# Reshaping a nanobody's interface with a polyketide cyclase/dehydrase

The starting design is a 113-residue nanobody, modelled against a helical patch and the neighbouring strands and loops of its target, a polyketide cyclase/dehydrase. All structures and binding effects here are computed, not measured, and may be mistaken.

Target: MPTVSRTFIVSAARTSVVDYLKDFGNAEEWEPGTRACHRLDDGPIDVGSRWHNTSKLLGISTELVYELTQLDLDRLQFVGHNDTATSTDTLTFRDSPDGTEITYTADIVFHGAAKLADLPARLLFEKVGSEIVTNLTNILR

Starting nanobody: DVQLVESGGGLVQPGGSLRLSCAASESIAGIGLLAWYRQGPGEQRELVAVIDFADIANYADSVKGRFTISRDNAKNMVYLLMSNLRPEDTAVYYCNRLFGKPWGQGTQVTVSS

Numbering is sequential along each chain, with no antibody scheme. The nanobody's CDR2 loop covers the target's helical Leu116, Leu119, Pro120, Leu123 and Leu124. CDR1 reaches target Leu58, Ile60, Pro120 and Ala121, while CDR3 meets target Gly59, Thr84, Phe110 and Ala114.

Each trial mutates the parent sequence, the best design so far. Mutated residues always belong to the nanobody, and the partners they touch belong to the target.

## CDR2 and the helical patch

Problem 1. Phe53 lies against Leu123 and Leu124. What does F53L do?

Solution. It scores level with the parent sequence, which is kept. The leucine makes no lasting contact, suggesting that the ring's contacts contribute little here.

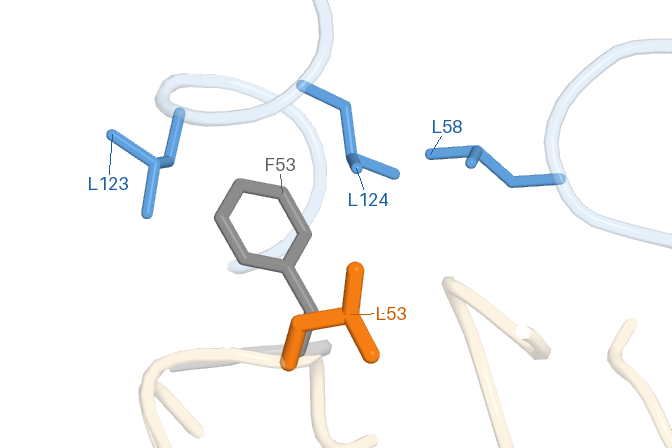
F53L near target Leu58, Leu123 and Leu124, with the old side chain gray, the new one orange and target residues blue. In every panel, a dashed line is a polar contact in that particular model; the discussion ignores those that don't recur across predictions.

Problem 2. Gly30 grazes Leu58 and Gly59, Val50 rests on Leu116 and Pro120, and Phe99 meets Thr84, Phe110 and Ala114. How does G30I/V50Y/F99Y fare?

Solution. The result is a predicted loss, and the variant cannot be placed reliably. Every side chain grows, so crowding is plausible, but no single mutation can be blamed.

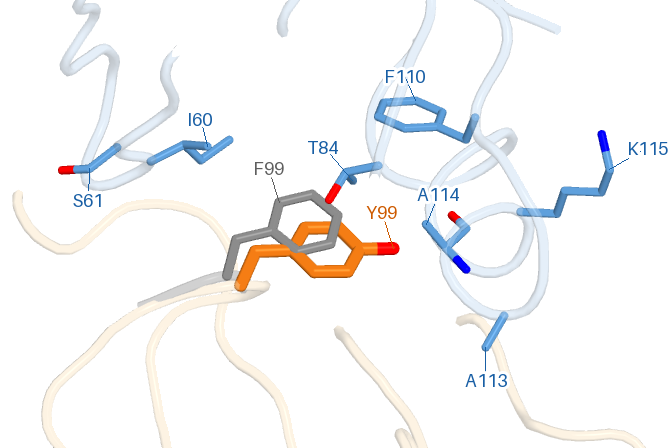
F99Y laid onto the parent's pose, near target Thr84, Phe110 and Ala114.

Problem 3. Tyr59 only brushes Leu116. Does Y59H matter?

Solution. It brings a predicted gain and joins the parent sequence. Histidine touches Leu116 just as lightly, so the contacts do not explain why.

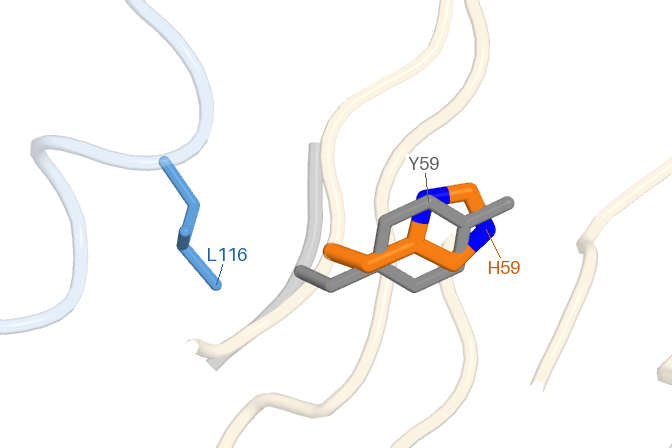
Y59H beside target Leu116.

## CDR3, CDR1 and the surface around target Ile60

Problem 4. Gly100 has no stable partner. What follows from G100Q?

Solution. The variant scores above the parent sequence and replaces it. Gln100 lies along Ile60 and Ser61 and hydrogen-bonds to the Ser61 backbone, probably anchoring CDR3 with its long, polar side chain. Elsewhere, nanobody Phe53 reaches target Leu58, and nanobody Ile56 reaches target Leu123.

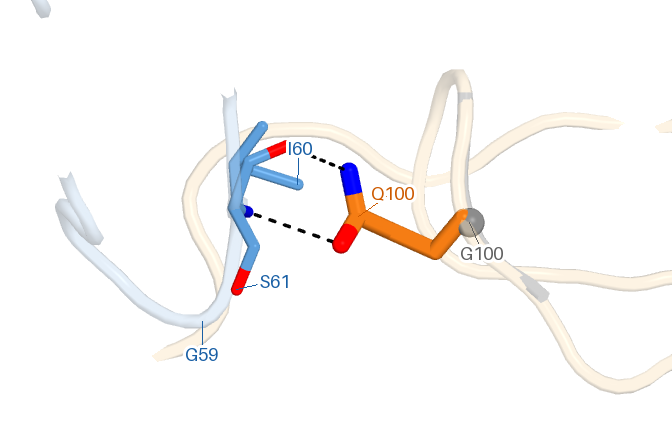
G100Q beside target Gly59, Ile60 and Ser61.

Problem 5. Leu33 sits against Pro120, Ala121 and Leu124. What happens with L33P?

Solution. A large predicted loss follows, with no dependable pose. Proline has less hydrophobic reach and restricts the backbone, either of which could unsettle CDR1.

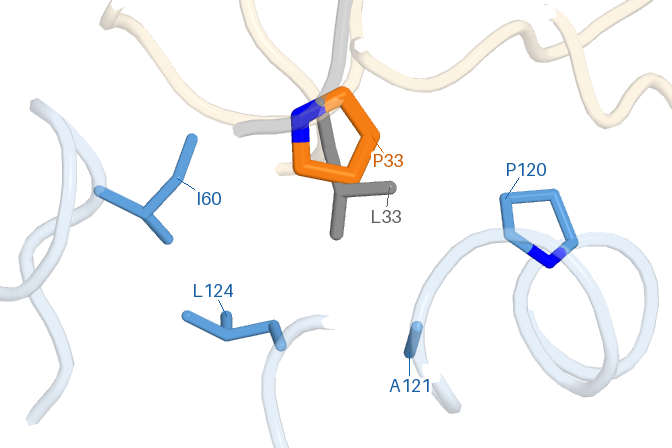
L33P near target Pro120, Ala121 and Leu124.

Problem 6. Ile56 touches Leu119 and Leu123. Arg97 hydrogen-bonds to the Gly59 backbone, close to the like-charged Lys56. What about I56F/R97Q?

Solution. The pair scores far below the parent sequence, and its placement is uncertain. The ring may fit poorly, or the shorter glutamine may miss the hydrogen bond.

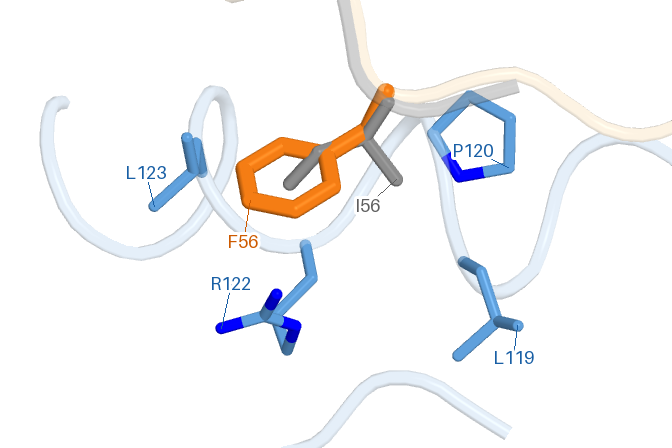
I56F near target Leu119 and Leu123.

Problem 7. Phe53 contacts Leu58, Leu123 and Leu124, Ala54 skims Leu123, and Arg97 bonds to Gly59. Where does F53H/A54T/R97K land?

Solution. It lands far below the parent sequence, without a trustworthy pose. More polar groups facing the target's leucines could be responsible, though the mutations are not tested separately.

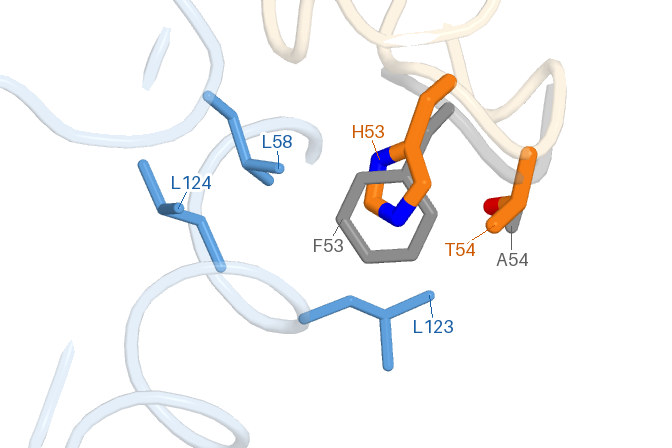
F53H/A54T near target Leu58, Leu123 and Leu124.

## Around target Leu116 and Pro120

Problem 8. Val50 rests on Leu116 and Pro120. What does the extra carbon of V50I do?

Solution. It produces a predicted loss. Ile50 keeps both partners and adds Ala117, while nanobody Leu33 picks up target Ile60. More contact need not mean a better fit, and valine may already fill this space.

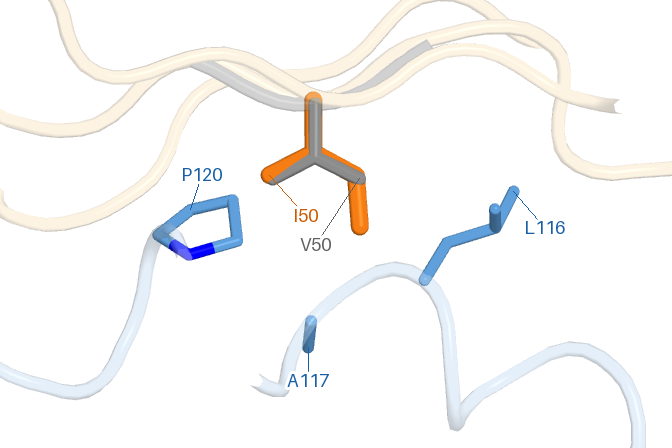
V50I against target Leu116, Ala117 and Pro120.

Problem 9. Gly32 shares a backbone hydrogen bond with Leu58, Val50 meets Leu116 and Pro120, and Arg97 bonds to Gly59 near Lys56. How does G32A/V50I/R97K compare?

Solution. This is a predicted gain, and all three mutations carry forward. Ala32 keeps the hydrogen bond and nestles against Leu58 and Leu124, Ile50 adds Ala117, and Lys97 rests on Gly59. Nanobody Leu33 loses target Leu124, and nanobody Phe53 loses target Leu58. Since V50I alone scores below its parent, the benefit probably comes from G32A, R97K or their combination.

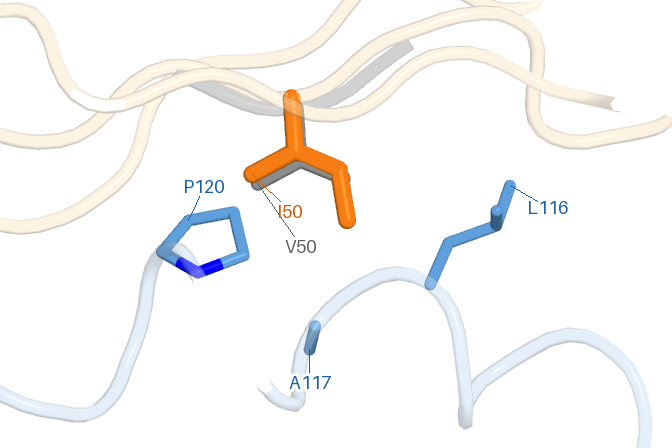
V50I, one of this trial's mutations, with target Leu116, Ala117 and Pro120.

Problem 10. Ile50 touches Leu116, Ala117 and Pro120. Asn58 contacts Leu116 and Pro120 and hydrogen-bonds to the Leu116 backbone. What comes of I50V/N58S?

Solution. Scoring above the parent sequence, it takes over that role. Val50 gives up Ala117, while Ser58 preserves asparagine's interactions with a smaller side chain. The result agrees with the earlier preference for valine, so serine's own contribution is unknown.

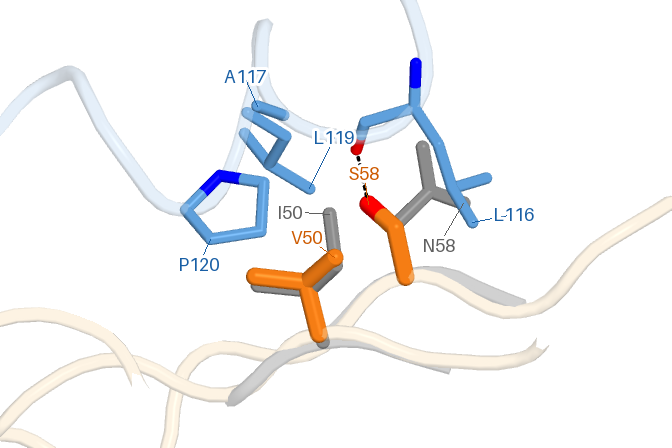
I50V/N58S around target Leu116, Ala117 and Pro120.

Problem 11. Gly30 grazes Leu58 and Gly59, Asp52 lies on Pro120, and Gln100 holds Ile60 and Ser61. What is the effect of G30S/D52N/Q100G?

Solution. The predicted loss is large. Ser30 remains peripheral and Asn52 adds a hydrogen bond to the Pro120 backbone, but Gly100 loses its partners and nanobody Phe99 slips off target Ala117. Given trial 4, removing the glutamine is a likely contributor.

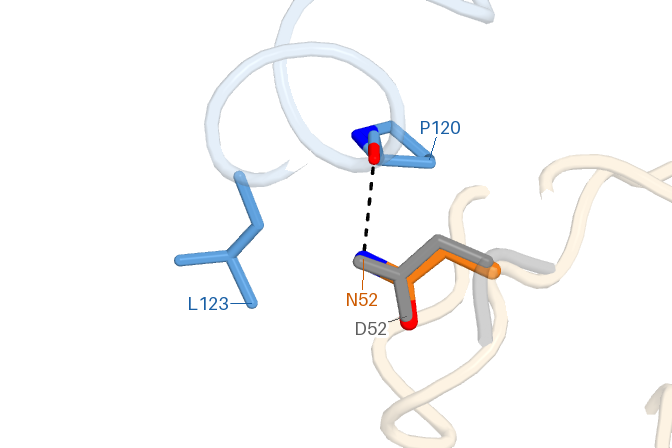
D52N near target Pro120 and Leu123.

## The rim and the hydrophobic contacts

Problem 12. Gly30 makes only glancing contact with Leu58 and Gly59. Does G30E change anything?

Solution. The prediction is essentially unchanged, and the parent sequence stays. Glu30 merely skims Leu58, so its charge probably remains in solvent.

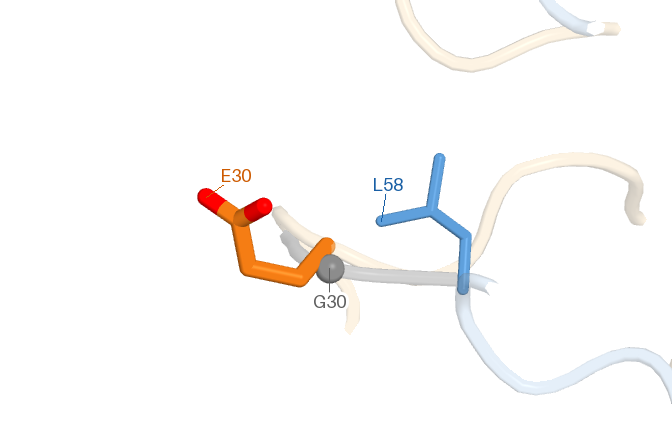
G30E near target Leu58.

Problem 13. His59 lightly touches Leu116. What does H59Y do in this background?

Solution. Tyrosine scores below histidine, in agreement with trial 3. It brushes Leu116 in the same way, leaving the preference unexplained.

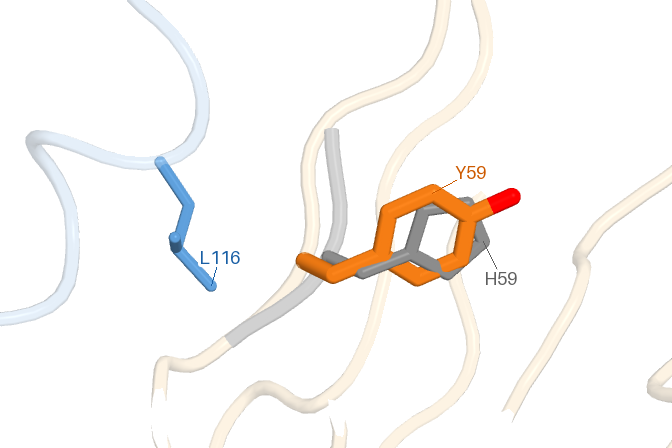
H59Y beside target Leu116.

Problem 14. Leu33 rests on Pro120 and Ala121, and Ala57 grazes Leu119 and Pro120. How does L33R/A57Y fare?

Solution. It gives a large predicted loss and no reliable pose. Arginine and proline could both deprive position 33 of a snug hydrophobic fit, although the bulky Tyr57 may also interfere.

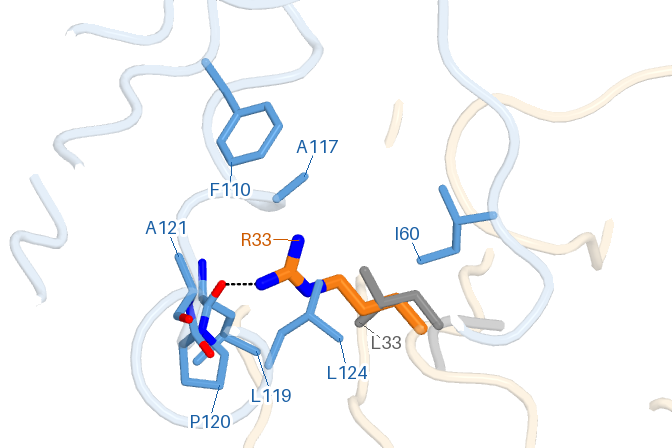
L33R near target Ile60, Pro120, Ala121 and Leu124.

Problem 15. Ser58 bonds to the Leu116 backbone, His59 brushes Leu116, and Phe99 meets Thr84, Phe110, Ala114 and Ala117. What happens with S58P/H59Y/F99N?

Solution. The variant falls far below the parent sequence and cannot be positioned with confidence. H59Y is unfavorable alone, proline cannot donate serine's hydrogen bond, and asparagine lacks the hydrophobic ring, so each may contribute.

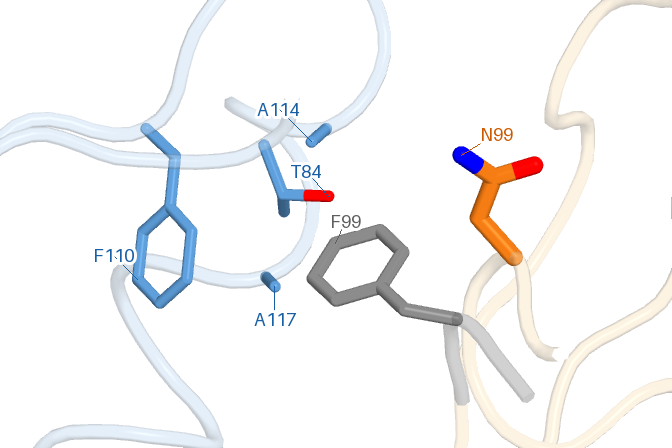
F99N among target Thr84, Phe110, Ala114 and Ala117.

Problem 16. Gly30 skims Leu58 and Gly59, Asp52 touches Pro120, and Phe99 sits among Thr84, Phe110, Ala114 and Ala117. What about G30A/D52E/F99R?

Solution. This is a large predicted loss, with the pose unresolved. Position 30 tolerates glutamate, so suspicion falls on the longer Glu52 or on Arg99's charge in a mostly nonpolar site.

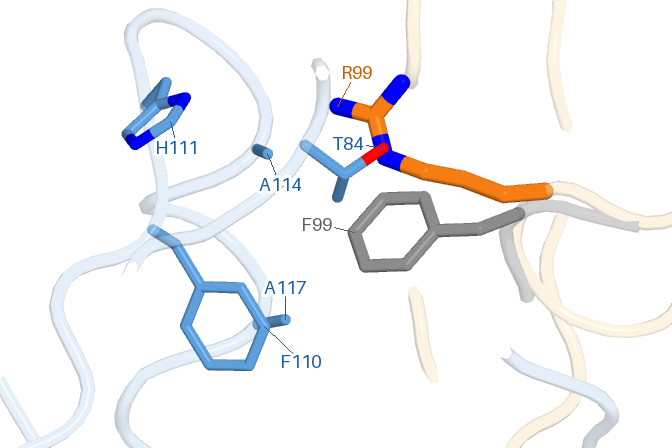
F99R laid onto the parent's pose, near target Thr84, Phe110, Ala114 and Ala117.

## What this target wants

The best design comes from trial 10 and carries G32A/N58S/Y59H/R97K/G100Q. It scores far above the starting nanobody, with a confidently predicted interface.

Its sequence: DVQLVESGGGLVQPGGSLRLSCAASESIAGIALLAWYRQGPGEQRELVAVIDFADIASHADSVKGRFTISRDNAKNMVYLLMSNLRPEDTAVYYCNKLFQKPWGQGTQVTVSS

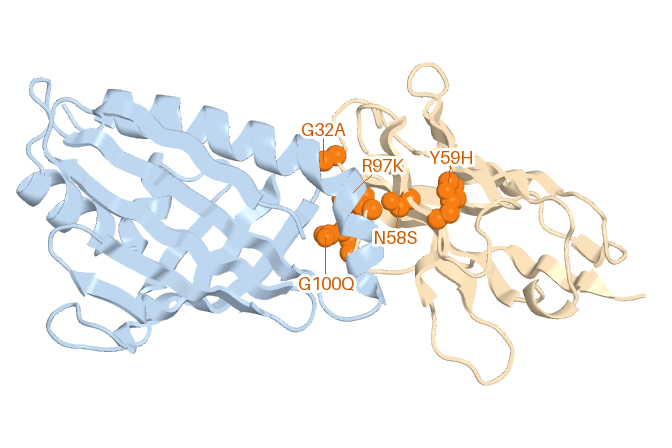
The whole complex, with the target pale blue, the nanobody pale orange and side chains that differ from the start as orange spheres.

The predictions favor hydrophobic side chains of well-matched size over the target's helical patch: nanobody Leu33 on Pro120 and Ala121, Val50 and framework Leu47 on Leu116, and Ile56 on Leu119 and Leu123. Nanobody Phe99 covers the site by target Phe110 and Ala114, though its replacements are tested only in combinations.

Around these contacts, the modelled nanobody hydrogen-bonds to the target's backbone: Ala32 to Leu58, Ser58 to Leu116, Lys97 to Gly59 and Gln100 to Ser61. Lys97 still sits near the like-charged target Lys56. Single mutations support Gln100, His59 and valine over isoleucine at 50, whereas Ala32, Ser58 and Lys97 are supported only in combination. Nanobody position 30 tolerates glutamate, and 53 tolerates leucine.

The predictions disfavor proline at nanobody position 33, extra bulk at 50, tyrosine at 59 and glycine at 100. With less certainty, they also argue against charged or polar replacements for Leu33 and Phe99.